Nanobody variants against the nucleoid-associated protein HNE_0371

A glycine, with no side chain to cover its backbone, sits in a loop at the site examined here on HNE_0371, a nucleoid-associated protein from Hyphomonas neptunium. Nearby helices carry both hydrophobic and acidic residues. All structures and binding effects below are computed predictions, not experimental results.

Target: MKDLAQIMQQAQAMQAKMAEVQQKIENTEADGVAGAGLVRVKLRGKGELISVTIDKSLMGDDPEIVEDLIKAAHSDARKRLDQAMEDAMKTATAGFGGMLPGFKLPF

Starting nanobody: EVQLVESGGGLVQPGGSLRLSCAASGYTFSFDAMGWYRQAPGKGREFVAAIFKGNKLIYADSVKGRFTISRDNSKNTVYLQMNSLRAEDTAVYYCAAWRYEDSGEDYWGQGTQVTVSS

Predicted complex (target, then binder):
């Protein structure tokens, strides 16, 4: 039978690990690209827009072209960010099974 | 499977002309845009020209007035007429195509060499 101090120590280690996991998720970034490189969008965390890069050849032309390319690049970045966050979660939580056998994160 | 096949490259003297073609084939022929990129030895790939739906044309500053992009919508074929060629135009020219609904899914050809040399 584990005593209360051991249970509390394991709970504190779990809490520290969960904080580490959250930090990795918040710092995860991904790039999205549209127009074969004409527009690039970078997202971080839950979707913070970090940068937009637009090829100068698009300046001064129909703004709808630029708008459509930005939307497409953002969609690509969102998709890649979701995958990167999933991969980062799997890596960050690889040790949880050793602490509490059978434990799974809700996401 | 979507395939892009370039043709028309070759060796030409400065001041000369070449016409590149890019034929698209495969599952779908309805791209939102098709265009040309080029890569010189030791440099990154750079944008040259593209034609978007509605015949909207975009050119890199370095080729404006010398290159003309056009499209045969019935064949999903895009052309690049290159006039007044210069040594700095020497590169592998790549055809590219994309659809906005396929975010992040760009289609590329294998490239065709253009060499401008005396």
């Amino acid at each position: 039978m584990k005593d209360l101090a051991q249970i509390m120590q394991q709970a504190q280690a779990m809490q520290a690990k969960m904080a580490e996991v959250q930090q990795k998720i918040e710092n995860t970034e991904a790039d999205g690209v549209a127009g074969a490189g004409l527009v690039r969008v970078k997202l971080r965390g839950k979707g913070e827009l970090i940068s937009v890069t637009i090829d100068k050849s698009l300046m001064g032309d129909d703004p709808e072209i630029v708008e459509d390319l930005i939307k497409a690049a953002h969609s690509d970045a969102r998709k890649r960010l979701d995958q990167a966050m999933e991969d980062a979660m799997k890596t960050a939580t690889a040790g949880f099974g050793g602490m509490l056998p059978g434990f799974k994160l809700p996401f | 499977e979507v395939q892009l096949v370039e043709s028309g490259g070759g060796l030409v003297q400065p001041g000369g002309s070449l016409r590149l073609s890019c034929a698209a084939s495969g599952y779908t022929f309805s791209f939102d845009a098709m265009g040309w990129y080029r890569q010189a030895p030791g440099k990154g790939r750079e944008f040259v020209a593209a034609i978007f739906k509605g015949n909207k044309l975009i050119y890199a500053d370095s080729v404006k007035g010398r290159f003309t992009i056009s499209r045969d919508n019935s064949k999903n074929t895009v052309y690049l007429q290159m006039n007044s060629l210069r040594a700095e135009d020497t590169a592998v020219y790549y055809c590219a195509a994309w659809r906005y609904e396929d975010s992040g899914e760009d289609y590329w050809g294998q490239g065709t060499q253009v060499t401008v040399s005396s």

Numbering is sequential along each chain, not an antibody scheme, and mutations are always in the binder. Initially, framework Tyr37 hydrogen-bonds to the backbone of that glycine, target Gly35. CDR2 covers target Ile65, and CDR3 reaches from the glycine loop to target Asp76. Each variant is made from, and compared with, the running best.

The first variant is Ile58→Phe + Tyr100→Gln. In CDR2, Ile58 packs against target Ser57, Leu58, Asp61 and Ile65; in CDR3, Tyr100 meets target Asp68, Leu69 and Ala72. The predicted loss is large. No reliable pose emerges, so contacts cannot explain it.

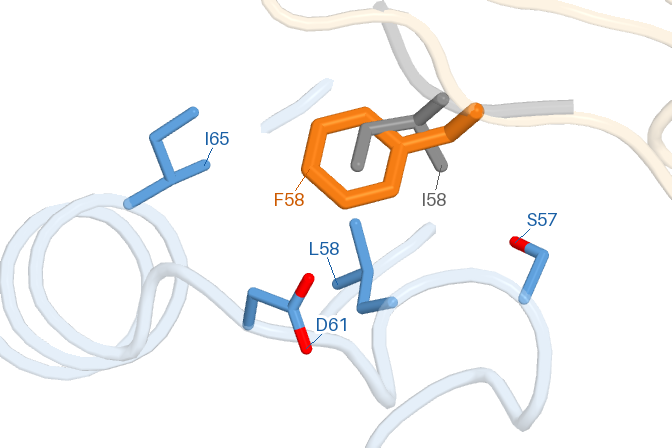
Ile58→Phe by target Ser57, Leu58, Asp61 and Ile65, with the old side chain gray, the new orange and the target blue. Throughout, dashed lines are the polar contacts of just the one model drawn; a bond that most other predictions lack is treated as absent in the text.

Next comes Phe52→Trp + Tyr59→Leu + Asp106→Ala. In CDR2, Phe52 touches target Ile65 and Leu69, and Tyr59 grazes target Ser57; Asp106 in CDR3 rests on target Ala36. The modelled interface improves, making this the running best. Trp52 touches only Ile65, and the other contacts persist. Removing a carboxylate near an acidic target may help, but no mutation is isolated.

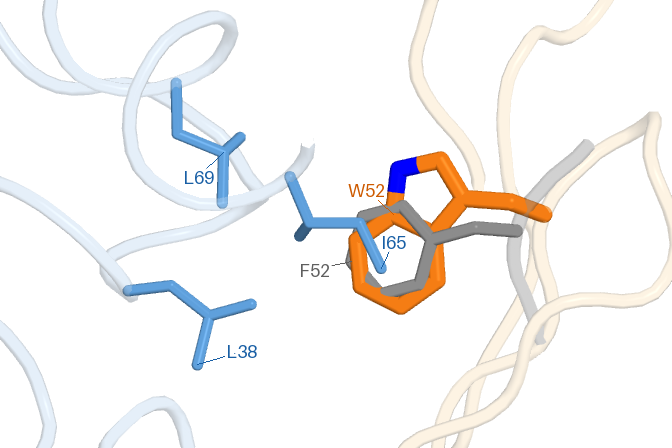
Phe52→Trp near target Leu38, Ile65 and Leu69.

Leu59→Tyr + Arg99→Ser changes one residue skimming target Ser57 and another, in CDR3, without steady contact. Predicted binding is essentially unchanged, and the running best stays. Neither replacement adds contacts, suggesting both positions are peripheral.

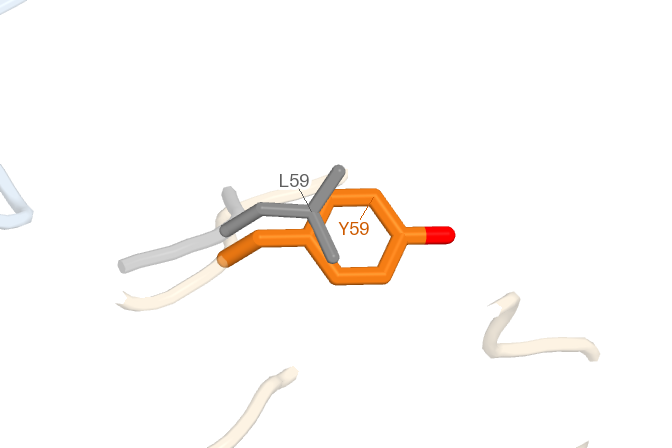
Leu59→Tyr, with no target residue close enough to draw.

Ile58→Ala + Tyr100→Trp + Ser103→Arg alters the Ile58 patch, Tyr100's contact with target Asp68 and Leu69, and Ser103, which hydrogen-bonds to target Ser75 and touches Asp76. This is a much poorer predicted binder. Trp100 meets target Ala72 and Arg103 loses the hydrogen bond. Ala58 is probably too short to fill its patch, and binder Trp98 leaves target Ala36 and Leu38.

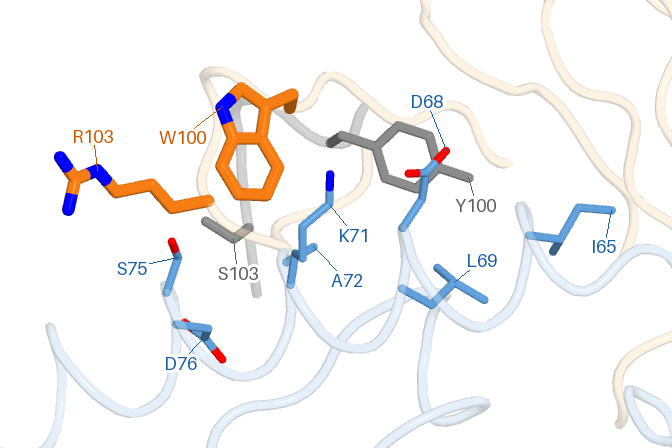
Ser103→Arg + Tyr100→Trp near target Asp68, Leu69, Ala72 and Ser75.

Trp52→Phe + Tyr100→Pro + Ser103→Pro replaces the ring on target Ile65 and the same two CDR3 residues. The modelled interface deteriorates. Phe52 regains target Leu69, Pro100 loses steady contact and Pro103 meets target Ala72. Binder Asp102 gains a salt bridge to target Lys79, while Trp98 leaves target Leu38. These mixed changes identify no single cause.

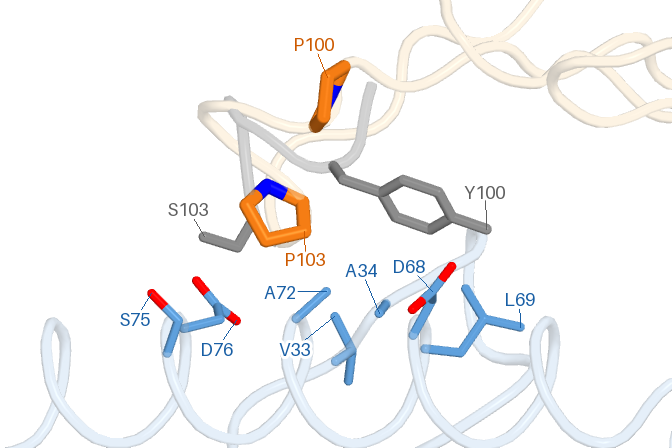
Ser103→Pro + Tyr100→Pro near target Asp68, Leu69, Ala72 and Asp76.

Ile58→Phe + Tyr100→Asp + Ser103→Ala revisits the residues on target Leu58, Asp68 and Ser75, respectively. A predicted loss follows. Phe58 keeps most of its patch, but Ala103 has no hydroxyl for hydrogen bonding, and Asp100 lies near target Asp68, where like charges probably repel.

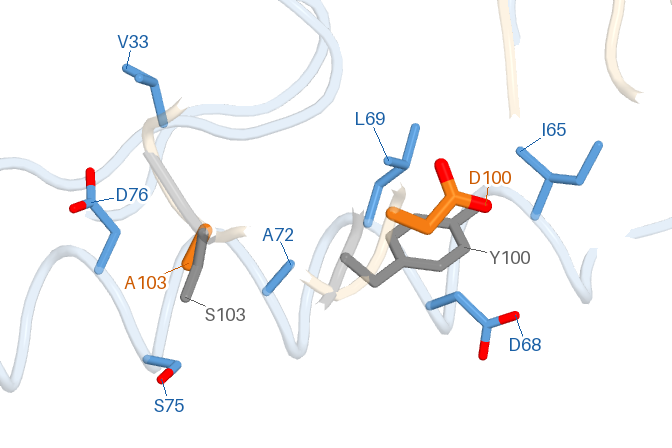
Ser103→Ala + Tyr100→Asp near target Asp68, Leu69, Ser75 and Asp76.

Ala33→Leu + Met34→Ile changes two CDR1 residues, neither steadily touching the target. The result is a better predicted binder and the new running best. Leu33 reaches target Gly35 and Leu38, plausibly filling space that alanine leaves empty; Ile34 makes no steady contact. Binder Trp52 adds target Asp68 and Leu69, and binder Lys53 forms a salt bridge with Asp68, although Trp98 gives up target Ala36 and Leu38.

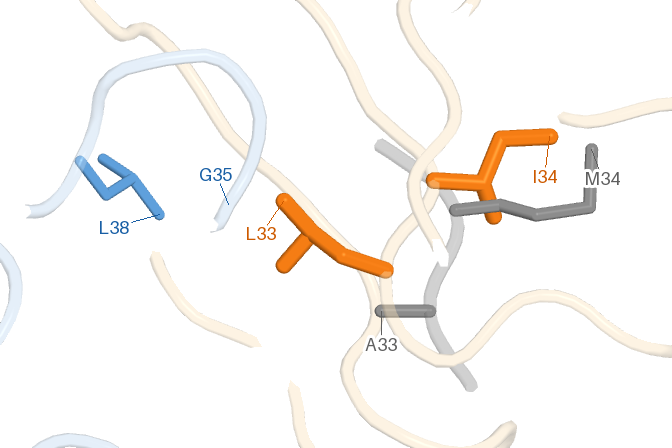
Ala33→Leu + Met34→Ile near target Gly35 and Leu38.

In Leu33→Tyr + Ile58→Arg + Gly104→Ala, the first two positions start on target Gly35 and Leu38, and on Ser57, Leu58 and Ile65. Gly104, in CDR3, brushes target Val33, Asp76 and Arg80. The modelled interface deteriorates sharply, leaving no dependable pose. Crowding or burial of arginine's charge are possible causes.

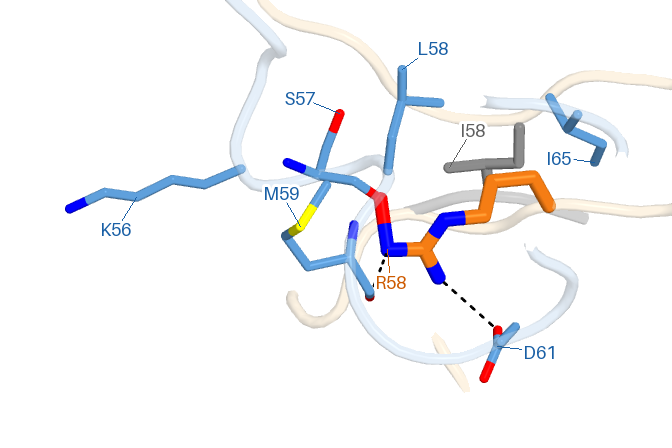
Ile58→Arg near target Ser57, Leu58, Asp61 and Ile65.

Leu33→Ala + Trp52→Phe + Tyr100→Phe affects contacts with target Gly35 and Leu38, with Ile65, Asp68 and Leu69, and with Ala72, respectively. The predicted loss is large. Phe100 meets target Asp68 and Leu69, but Ala33 loses touch, Phe52 leaves Asp68, and binder Lys53's salt bridge disappears, as does a Tyr37 hydrogen bond. The larger residues at 33 and 52 may support their neighbours.

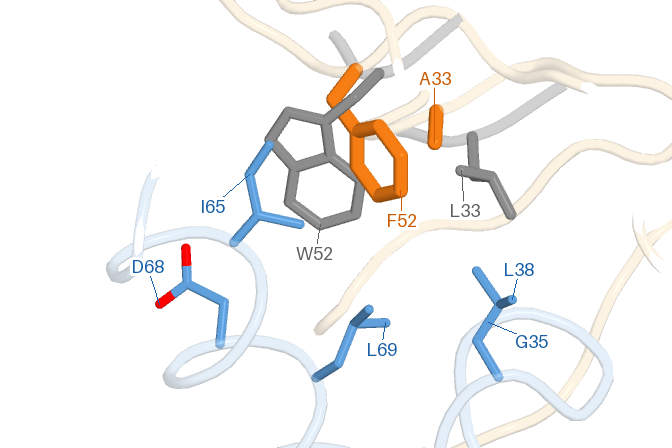
Trp52→Phe + Leu33→Ala near target Gly35, Leu38, Ile65, Asp68 and Leu69.

Leu33→Phe + Gly104→Tyr puts rings where leucine covers target Gly35 and Leu38 and glycine skirts target Asp76. Predicted binding falls steeply. Phe33 keeps both contacts and Tyr104 only grazes target Asp76 and Arg80, so the contacts explain little.

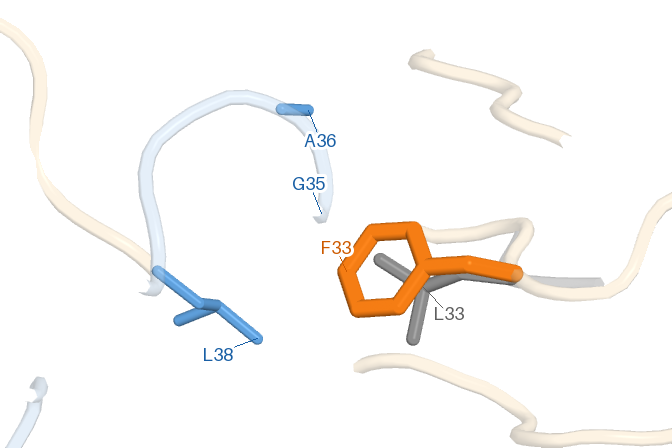
Leu33→Phe near target Gly35, Ala36 and Leu38.

Next is Leu57→Ile + Ala96→Pro + Trp98→Lys. Leu57 and Ala96 lightly touch target Asp61 and Ala36, while Trp98 in CDR3 spans target Ala34, Gly35, Leu69 and Ala72. The variant is a far poorer predicted binder, and its pose shifts. Ile57 loses contact and Pro96 rests on Ala36. Lys98 hydrogen-bonds to target Val33's backbone and pairs with target Asp76, apparently a poor exchange for broad ring packing.

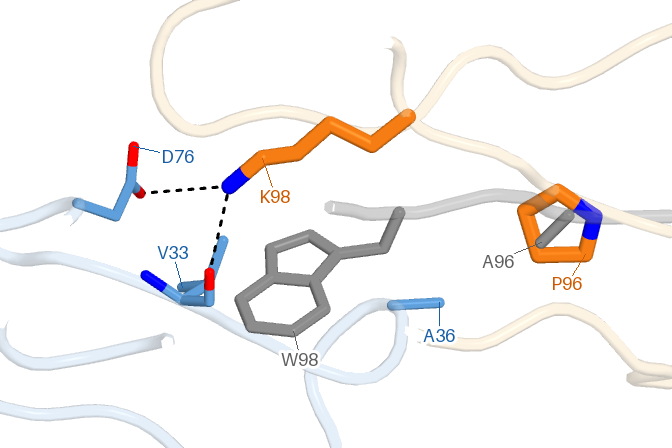
Trp98→Lys + Ala96→Pro near target Val33, Ala36 and Asp76, with the old binder overlaid on the new pose.

Ile58→Phe + Leu59→Ile + Trp98→Tyr changes the residues packed on target Leu58, grazing Ser57, and spanning Gly35 to Leu69. The modelled interface deteriorates greatly. Phe58 and Ile59 leave target Ser57, and binder Leu33 loses its contacts. Tyr98 keeps only target Ala34 and Gly35, suggesting one ring cannot bridge loop and helix.

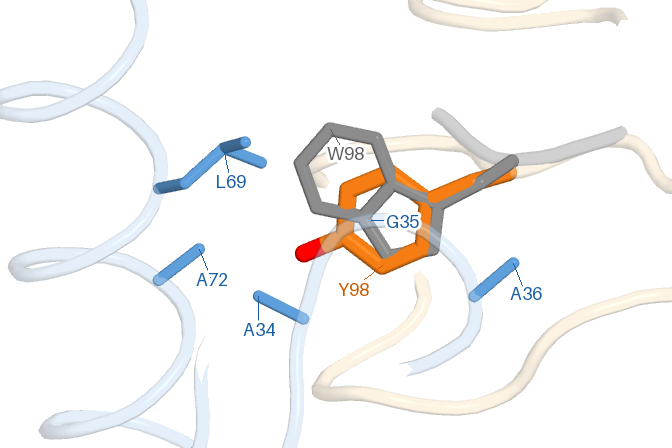
Trp98→Tyr near target Ala34, Gly35, Leu69 and Ala72.

Leu57→Pro + Ser103→Gly + Glu105→Thr involves a contact with target Asp76 at 103, flanked by faint ones with target Asp61 and Arg80. The prediction holds level, and the running best stands. Pro57 and Gly103 only brush the target and Thr105 has no steady contact, so the old side chains probably contribute little.

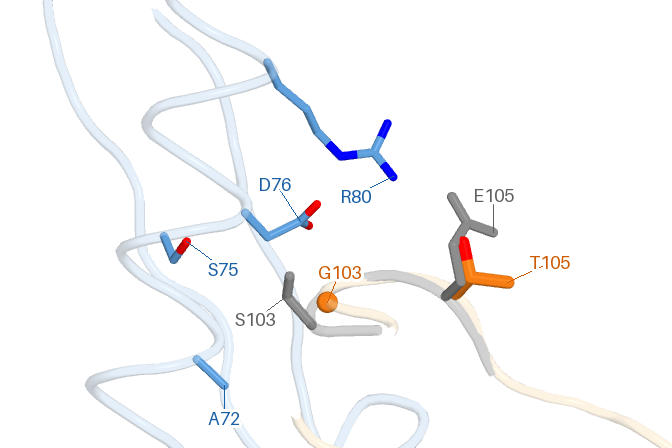
Ser103→Gly + Glu105→Thr near target Ala72, Ser75, Asp76 and Arg80.

Leu59→Pro + Glu105→Leu swaps residues skimming target Ser57 and Arg80. There is no clear predicted gain or loss, and neither is kept. Pro59 still skims and Leu105 loses contact, consistent with tolerant edge positions.

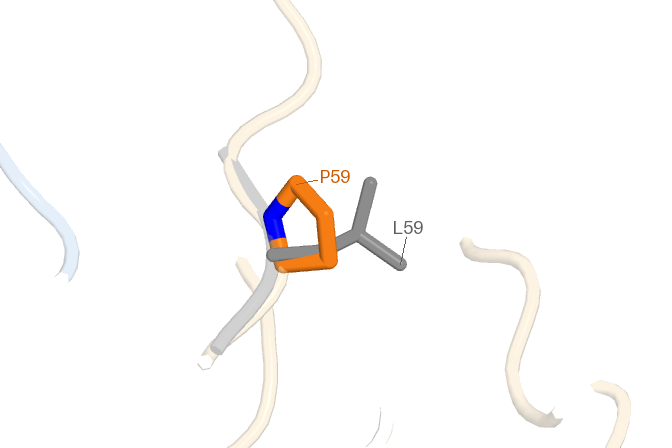
Leu59→Pro, with no target residue within drawing range.

Tyr100→Pro + Ser103→Pro + Glu105→Asn replaces CDR3 residues on target Ala72, on Asp76 and faintly on Arg80. A predicted gain makes this the running best. Pro100 and Asn105 lack steady contacts, but Pro103 packs against target Ala72 and Asp76, and binder Trp98 regains target Ala36. The prolines may stiffen the loop usefully. They earlier accompanied a loss, with Phe52 and without Leu33, so context appears to matter.

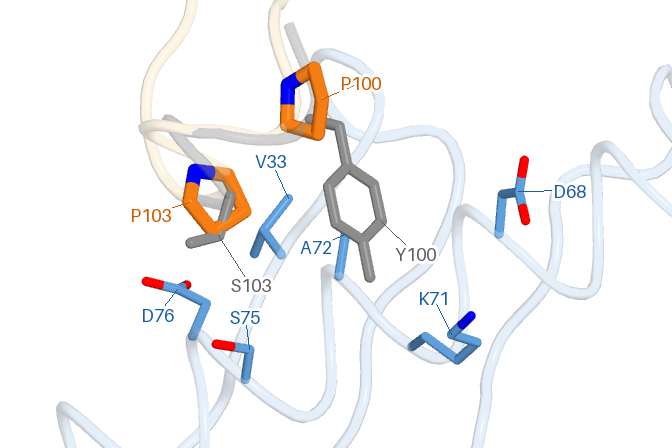
Ser103→Pro + Tyr100→Pro near target Asp68, Ala72, Ser75 and Asp76.

Ala96→Tyr + Trp98→Val + Gly104→Glu changes the tryptophan bridging the target's loop and helix, plus residues brushing target Ala36 and Asp76. The predicted loss is severe. Tyr96 packs on Ala36, but Val98 hardly reaches the target, and binder Tyr37 loses its hydrogen bond to target Gly35. Glu104 probably adds repulsion with Asp76.

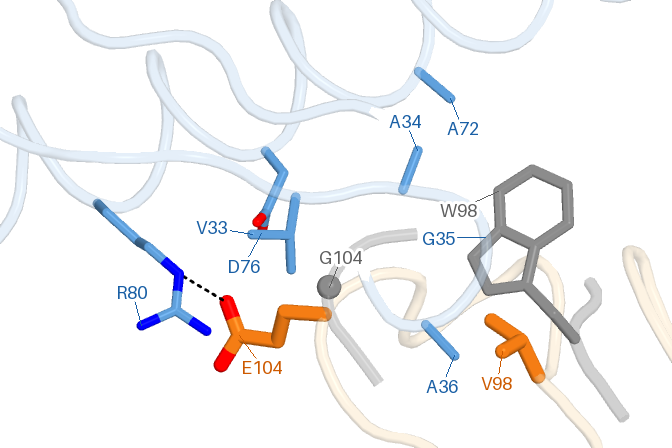
Trp98→Val + Gly104→Glu near target Gly35, Ala36, Ala72 and Asp76.

Leu59→Tyr + Trp98→Leu + Gly104→Arg alters that same bridge and light contacts with target Ser57 and Asp76. The modelled interface deteriorates heavily. Tyr59 stays marginal, and Leu98 keeps only target Gly35 and Ala36. Arg104 pairs with target Asp76 and hydrogen-bonds to Asp31's backbone, but approaches the like-charged Arg80. Lost packing, along with binder Lys53's lost salt bridge, likely outweighs these additions.

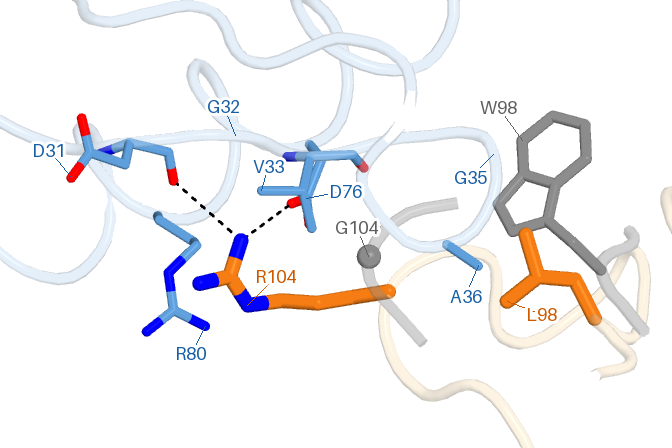
Trp98→Leu + Gly104→Arg near target Asp31, Gly35, Asp76 and Arg80.

Ile58→Tyr + Gly104→Ser replaces isoleucine on target Ser57, Leu58 and Ile65 and glycine beside target Arg80. This is a poorer predicted binder, although Ser104 hydrogen-bonds to Arg80 and binder Lys53 and Lys56 pair with target Glu64. Tyr58 loses Ser57, perhaps fitting less snugly, and serine may restrict the loop.

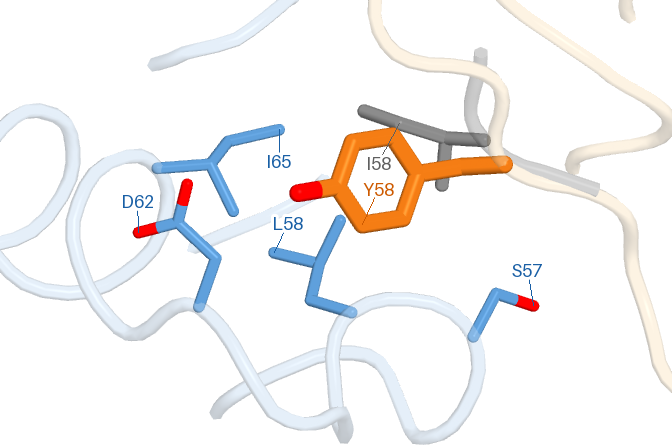
Ile58→Tyr near target Ser57, Leu58, Asp62 and Ile65.

The overall best carries Ala33→Leu + Met34→Ile + Phe52→Trp + Tyr59→Leu + Tyr100→Pro + Ser103→Pro + Glu105→Asn + Asp106→Ala. It is a far better predicted binder than the start, with a confidently modelled interface.

Final nanobody: EVQLVESGGGLVQPGGSLRLSCAASGYTFSFDLIGWYRQAPGKGREFVAAIWKGNKLILADSVKGRFTISRDNSKNTVYLQMNSLRAEDTAVYYCAAWRPEDPGNAYWGQGTQVTVSS

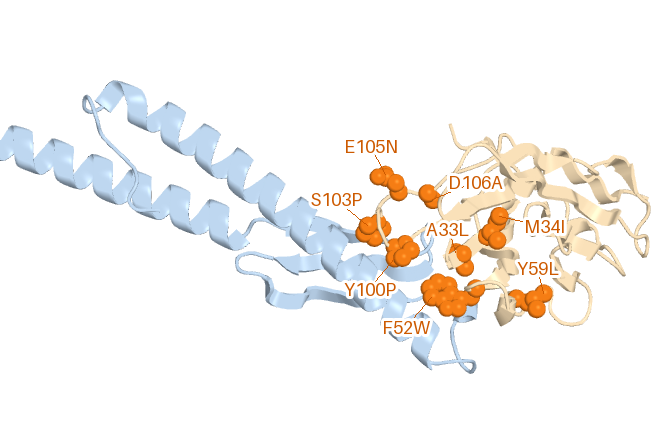
The final complex, with the target pale blue, the binder pale orange and mutated side chains as orange spheres.

The predictions favor close hydrophobic packing around the target's glycine loop and neighbouring helices. On the binder, that means Trp98's broad ring across target Gly35, Leu69 and Ala72, a medium aliphatic Leu33 on target Leu38, Trp52 over target Ile65, branched Ile58 against target Leu58, and compact Pro103 on target Ala72. Binder Tyr37 hydrogen-bonds to the loop backbone, supported by Phe47, Ala106 and Trp108, while Lys53 and Lys56 pair with target Asp68 and Asp62. Binder positions 57, 59, 99 and 105 appear tolerant.

The predictions disfavor acidic side chains facing target Asp68 or Asp76, and trading packing for isolated polar bonds. Every variant replacing binder Leu33, Ile58, Trp98 or Gly104 is a poorer predicted binder, though each carries several mutations, so individual contributions remain inferred.